# Fitting a nanobody to a peptidoglycan binding-like domain

The residue to get your bearings from is a tryptophan, which sits on a helix of the target and is approached by all three CDRs of the starting nanobody. The target is a peptidoglycan binding-like domain-containing protein from Candidatus Nealsonbacteria bacterium. All structures and binding effects here are computed, and none has been measured.

Target sequence: MTIEELKVKIAEISAFIAQLKAQIAQLLEKEVTEEIPANYRFTINLEYGQTNDDVRYLQIFLKAQGQEIYPEGIVSGWFGPLTKKAVIHFQEKYAQDILVPWELTAGTGFVGQTTRDKINEILGN

Starting nanobody: QVQLQESGGGLVQAGGSLRLSCAASGSISSNNPMGWYRQAPGKEREFVAAIFGRSSTNYADSVKGRFTISRDNAKNTVYLQMNSLKPEDTAVYYCAVSSDGDTRFDYWGQGTQVTVSS

Computed backbone of the complex, before any changes:
Amino acid sequence: MTIEELKVKIAEISAFIAQLKAQIAQLLEKEVTEEIPANYRFTINLEYGQTNDDVRYLQIFLKAQGQEIYPEGIVSGWFGPLTKKAVIHFQEKYAQDILVPWELTAGTGFVGQTTRDKINEILGN
Amino acid sequence: QVQLQESGGGLVQAGGSLRLSCAASGSISSNNPMGWYRQAPGKEREFVAAIFGRSSTNYADSVKGRFTISRDNAKNTVYLQMNSLKPEDTAVYYCAVSSDGDTRFDYWGQGTQVTVSS
């Protein structure tokens, strides 16, 4: 096995461990709500690698957008590969508002101001 | 209030590599979005690559796997490593930055010519 093959394997195992950790956290908090607080607004940038409640709220929002957006629907609080893919799907669905100002046609996976503005608009906040 | 200085363009044979650099100066913050666009003669400007935040990268389909964008936030500099160059990559490459950080690219460089000969 080459060094590069080992690096790929490490990345795959790391992703799997992260998924198991998210599953454990959800089981330990059996009363975890899948609701966004009524007055909550997305006010900070969110991106791959973050773990926090703002990410958990993002995941709840993306899950509510349907299977075309977030088919896995995992609400873990960790911004991982599946969350990034879901953000990309969301951005492409609303490309006119989120991507066109940047002259982009593909989603970025970065939850910046144009993405946050659209999310907050949909939430009514 | 923002100035962009591209460098690294030139003439290269197909299959070769080039590394473009773009230094931003003026009123910008670290992690402001930066990217690369290109325009070939008679064509409209097209997206090549961009980096948002610390590590969120995006690429045009035509360059995925061949081009890599990276940044040095301490120097407010973005790089474009272009490998496996093809004649259709021939264009003027423009650096762009978003001075407000999150809404659009509002400052553009003068461009650097990349010519890929077959």

Numbering runs sequentially along each chain, with no antibody scheme. The tryptophan is target W102, and binder P33, F52, S98 and F105 rest against it. From the nanobody framework, Y37 hydrogen bonds to its backbone, R45 forms a salt bridge with target E103, and F47 lies against target L104. CDR2 also reaches the target's loop residues E47, G107, T108 and F110.

Each mutant is built on the best design so far, the incumbent, and compared with it.

## CDR2 and the target's loops

The first mutant combines S to V at position 56 with F to Y at position 105. When the pair is modeled, the complex is strongly destabilized. Binder S56, in CDR2, hydrogen bonds to target E47 and touches F110, while binder F105, in CDR3, lies against W102. Valine removes a hydroxyl beside a carboxylate, and tyrosine adds one beside a largely nonpolar ring. Either could be costly, but the mutant has no reliable pose and the effects can't be separated.

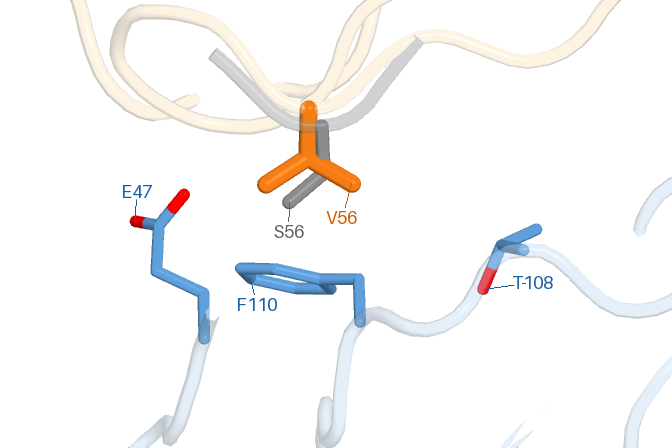
S to V at position 56, overlaid on the earlier design's pose near E47, T108 and F110, with the old side chain gray, the new one orange and target residues blue. Throughout, dashed lines are the polar contacts of just the one model drawn; only those that persist from model to model count as bonds in the text.

For the mutant with G to T at position 53, predicted affinity falls relative to the incumbent. This CDR2 glycine only grazes target E47 and F110, whereas threonine hydrogen bonds to E47 and settles against F110. However, binder R54 and S55 lose their backbone hydrogen bonds to E47. The new side chain seems to gain its contacts by disturbing the loop around it.

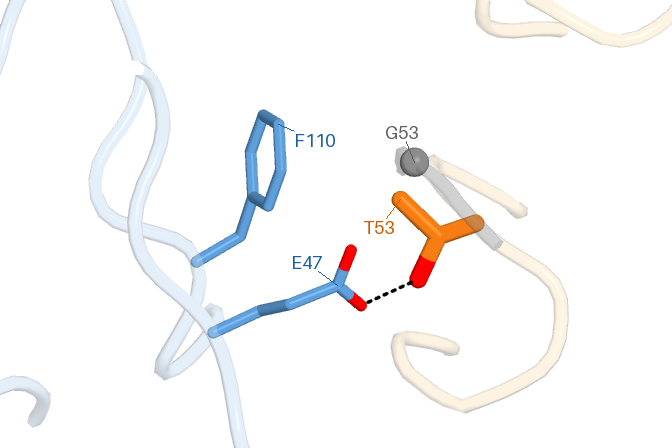
G to T at position 53, with target E47 and F110.

In silico, N to D at position 58 leaves affinity far below the incumbent's. Binder N58, in CDR2, hydrogen bonds to the backbone of target G107 and rests on T108, and no dependable pose emerges with aspartate. The two side chains are nearly the same shape, but aspartate is charged and cannot donate a hydrogen bond, which would suit a backbone carbonyl poorly.

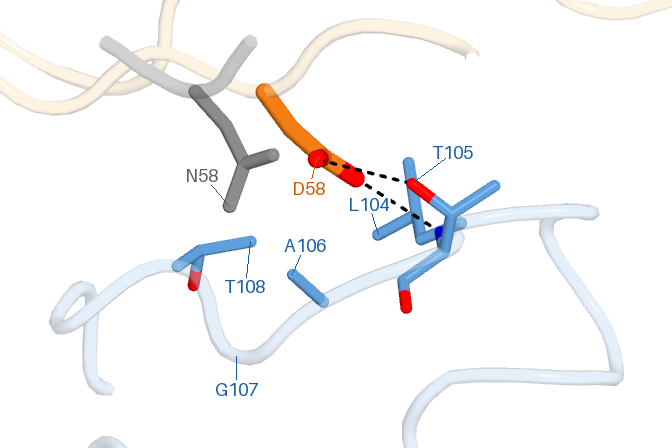
N to D at position 58, beside the target stretch from L104 to T108.

Put simply, F to P at position 52 together with T to N at position 103 is predicted to make the binder stick much less tightly. Binder F52, in CDR2, spans target W102, L104, T108 and F110, while binder T103, in CDR3, only skims P101, W102, Q113 and T114. The model can't place this mutant with confidence. Losing the ring is the obvious suspect, though the asparagine may contribute.

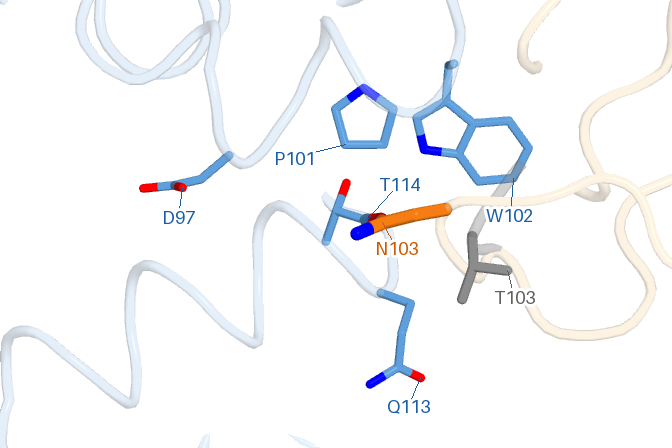
T to N at position 103, with target P101, W102, Q113 and T114.

In terms of predicted binding, S to G at position 55 is a big step backward. Binder S55 hydrogen bonds to target E47 through its backbone, so you might think its side chain expendable, yet the docking becomes uncertain. Perhaps glycine makes CDR2 too flexible to keep that backbone in position.

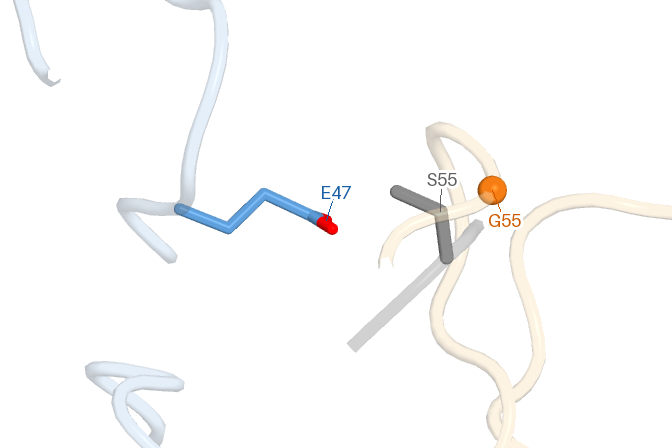
S to G at position 55, with target E47.

## The rim of W102 and the adjoining CDR2 turn

With S to F at position 98, the modeled complex is heavily destabilized. The small CDR3 serine sits directly against target W102, and the phenylalanine version yields no trustworthy pose. Aromatic rings often pair well with tryptophan, but there is probably no room for another here.

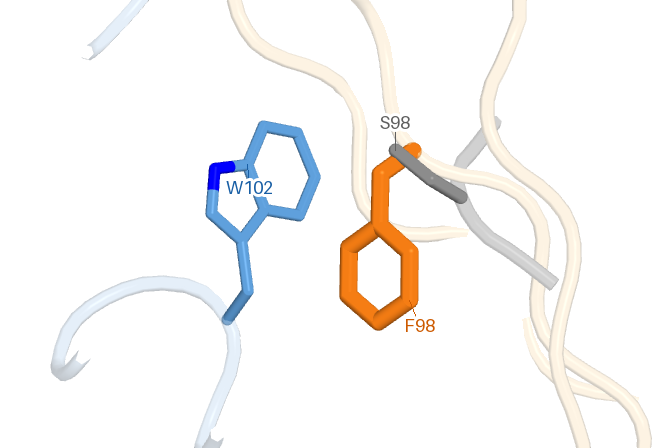
S to F at position 98, with target W102.

For G to V at position 53, computed affinity drops sharply. Glycine's light contact with target E47 and F110 gives way to a complex the model can't settle. Valine is branched like threonine but has no hydroxyl to offer E47, so it may disturb the loop with nothing in return.

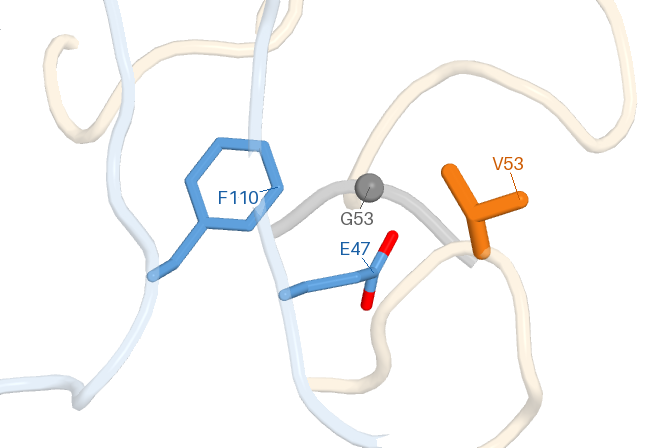
G to V at position 53, with target E47 and F110.

In silico, P to A at position 33 improves affinity over the incumbent. This CDR1 position lies against target W102 with either side chain, and the new contact appears elsewhere: binder N58 gains a hydrogen bond to the backbone of target T108. Removing the proline ring may let the nanobody seat a little differently. This mutant becomes the incumbent.

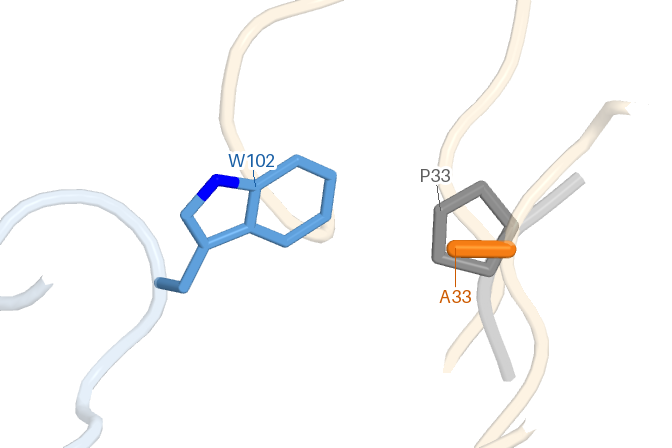
P to A at position 33, with target W102.

Put simply, G to N at position 53 is expected to loosen the binder's hold a great deal. Asparagine could in principle hydrogen bond to target E47, which glycine merely brushes, but no convincing pose results. Polar and nonpolar replacements have now both fared worse, suggesting that the turn needs glycine's small size or its backbone freedom.

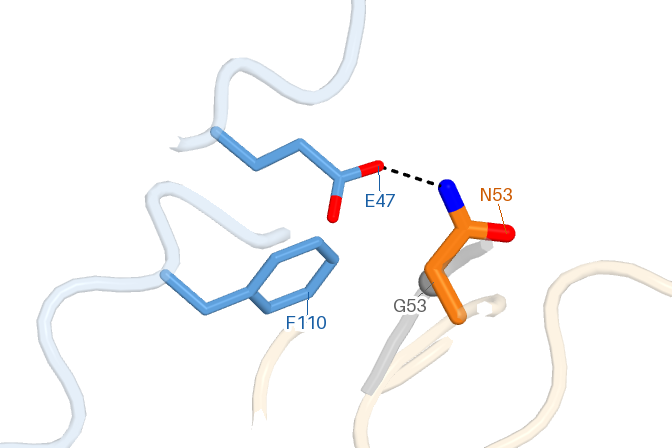
G to N at position 53, with target E47 and F110.

For predicted binding, F to Y at position 52 is a major setback. The only addition is a hydroxyl on the ring that sits among target W102, L104, T108 and F110, and that is enough to leave the pose unresolved. My reading is that this snug, mostly nonpolar patch has neither space nor a partner for it.

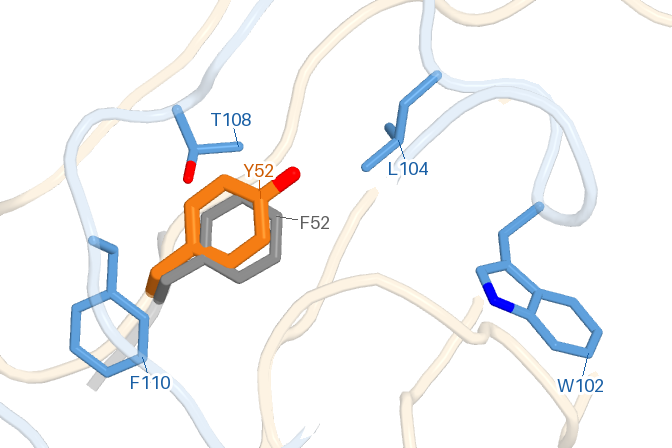
F to Y at position 52, among target W102, L104, T108 and F110.

When F to V at position 52 and R to P at position 104 are modeled together, the complex is severely destabilized. Binder R104, in CDR3, has only glancing contact with target P101 and W102, while F52 is central, and the mutant has no credible docking. Valine likely covers too little of the patch, but proline could also distort CDR3.

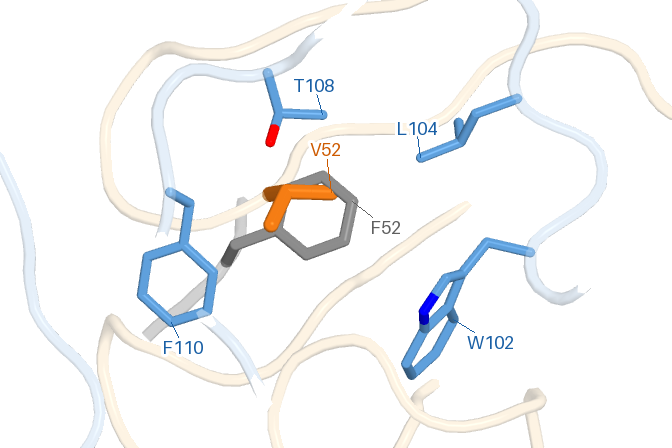
F to V at position 52, among target W102, L104, T108 and F110.

For the mutant with R to Y at position 54 and R to V at position 104, predicted affinity falls steeply. Binder R54 hydrogen bonds to target E47 through its backbone, and binder R104 is peripheral. With no firm pose to inspect, the contacts don't explain this result. Removing two positive charges near acidic target residues could matter, but neither mutation is isolated.

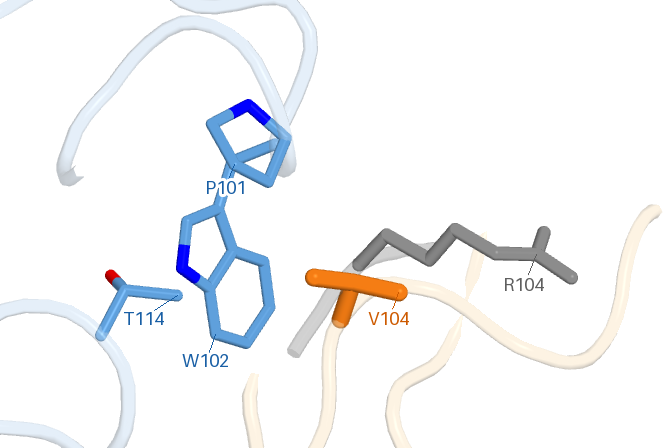
R to V at position 104, with target P101, W102 and T114.

In silico, A to V at position 33 takes affinity far below the incumbent's. Alanine fits against target W102, whereas valine leaves the binder's placement in doubt. With alanine ahead of both proline and valine, the likely lesson is that this spot prefers very little bulk.

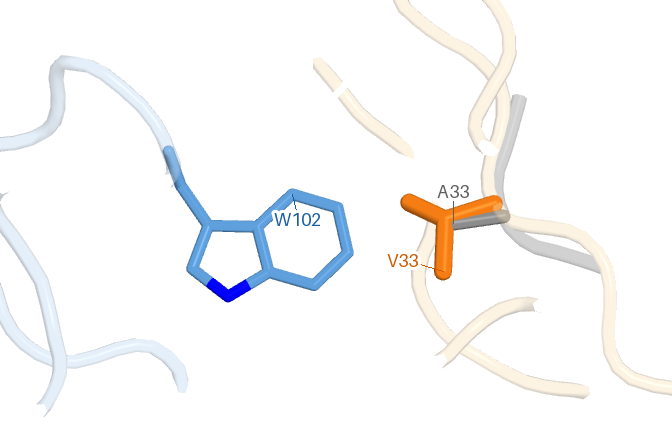
A to V at position 33, with target W102.

## The E47 edge and the aromatic contacts

Put simply, S to T at position 56 is predicted to make the binder stick much more tightly. Threonine keeps serine's hydrogen bond to target E47 and its contact with F110, and adds a backbone hydrogen bond to E47. Over in CDR3, binder R104 comes to rest on target P101.

Threonine's extra methyl group plausibly steadies the loop while its hydroxyl keeps serving the carboxylate. The earlier valine had the branch without the hydroxyl, although its accompanying mutation clouds that comparison. The threonine mutant is the new incumbent.

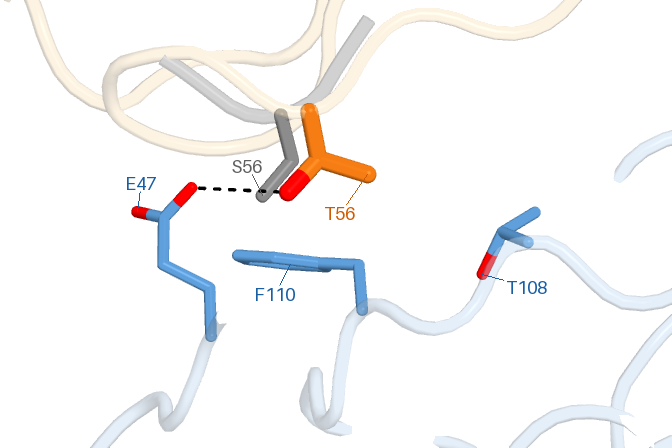
S to T at position 56, with target E47, T108 and F110.

In terms of modeled binding, F to I at position 105 is a large step down. Isoleucine still touches target W102, but the surroundings rearrange. Binder Y37 gains contact with W102, and binder D102 gains a backbone hydrogen bond to it and touches target G112. Meanwhile binder T103 loses its backbone hydrogen bond to W102, and binder R104 leaves target P101. The flat ring may support CDR3 in a way that a branched aliphatic side chain cannot.

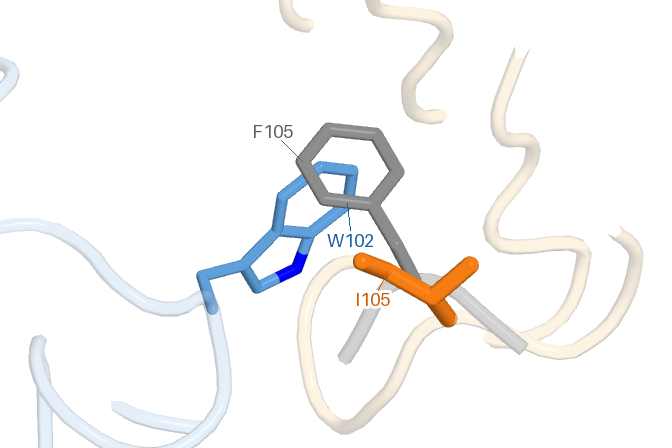
F to I at position 105, with target W102.

Modeling F to L at position 52 along with R to N at position 54 greatly destabilizes the complex. Neither the ring's contacts around target W102 nor the backbone bond from position 54 to E47 can be followed into the mutant, whose pose is unreliable. Leucine keeps the hydrophobicity without the flat shape, which may be insufficient, though the lost arginine could be responsible too.

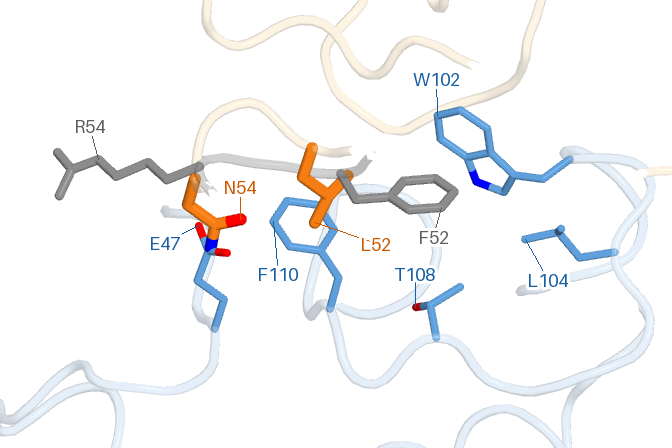
F to L at position 52 and R to N at position 54, overlaid on the earlier design's pose with target E47, W102, L104, T108 and F110.

## CDR3 along the target's helices

For R to S at position 104, predicted affinity stays about level. The arginine rests on target P101, while serine only grazes P101 and W102, so that contact appears to be worth little. The earlier double mutants involving this position therefore probably didn't suffer merely from losing this arginine. The incumbent stays.

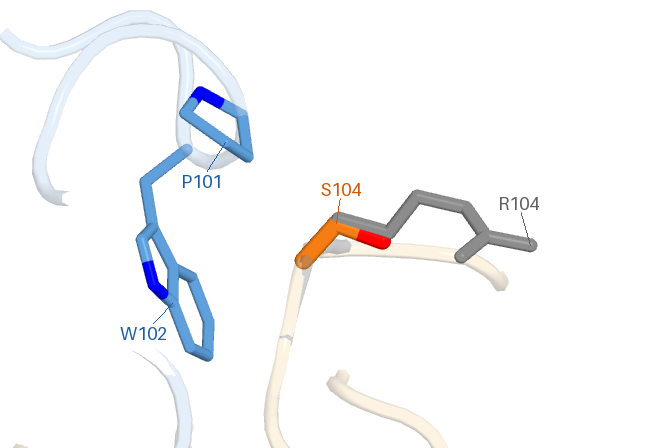
R to S at position 104, with target P101 and W102.

In silico, G to P at position 101 combined with D to S at position 102 improves affinity over the incumbent. Both before and after, binder position 101 just brushes target Q113, and binder position 102 brushes W102 and Q113, so contacts don't account for the gain. Proline may stiffen CDR3, and serine removes a negative charge, but neither can be credited alone. Both are carried forward.

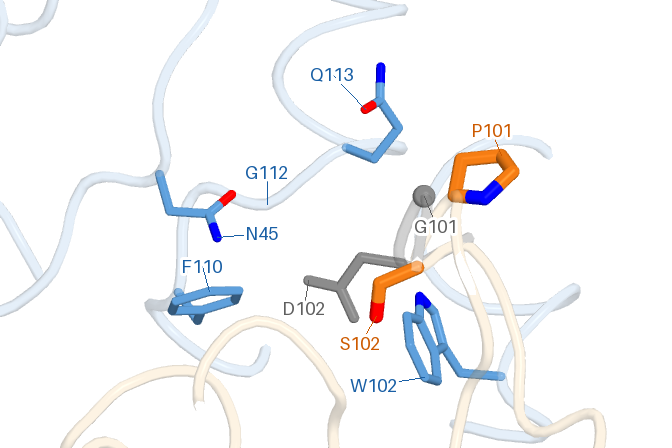
G to P at position 101 and D to S at position 102, with target residues including W102, G112 and Q113.

## What this target wants

That last mutant is the best design overall, with a confidently modeled interface and predicted binding far better than the start. It carries P to A at position 33, S to T at position 56, G to P at position 101 and D to S at position 102.

Final nanobody: QVQLQESGGGLVQAGGSLRLSCAASGSISSNNAMGWYRQAPGKEREFVAAIFGRSTTNYADSVKGRFTISRDNAKNTVYLQMNSLKPEDTAVYYCAVSSDPSTRFDYWGQGTQVTVSS

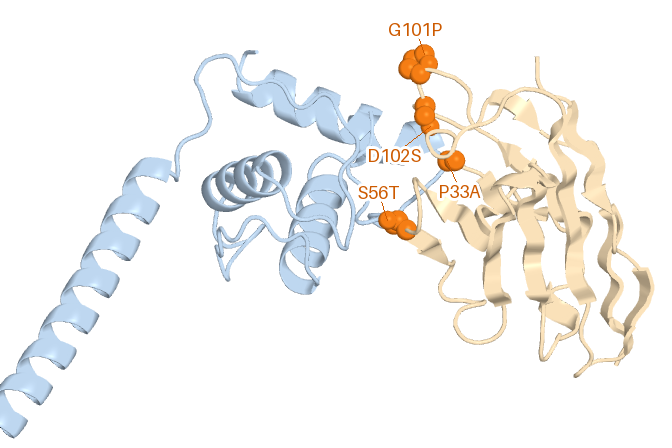
The whole final complex, with the target pale blue, the binder pale orange and the side chains that differ from the start as orange spheres.

Around target W102, the predictions favor phenylalanines at binder positions 52 and 105, with small residues beside them: alanine at 33 and serine at 98. Binder Y37, R45 and F47 complete this face against target W102, E103 and L104, though they were never varied.

At target E47, they favor a CDR2 backbone kept in position, with glycine at 53, serine at 55 and threonine at 56. Binder R54 is worth keeping, although it was only changed in pairs. Position 58 does better with a neutral amide than with an acid against the target backbone near T108.

In CDR3, binder T103 hydrogen bonds to W102 through its backbone and rests on target Q113 and T114. The models tolerate serine at binder position 104 and favor the proline and serine pair at 101 and 102. They disfavor extra bulk at 33, 53 or 98, a hydroxyl on the ring at 52, glycine at 55, and trading the ring at 105 for isoleucine.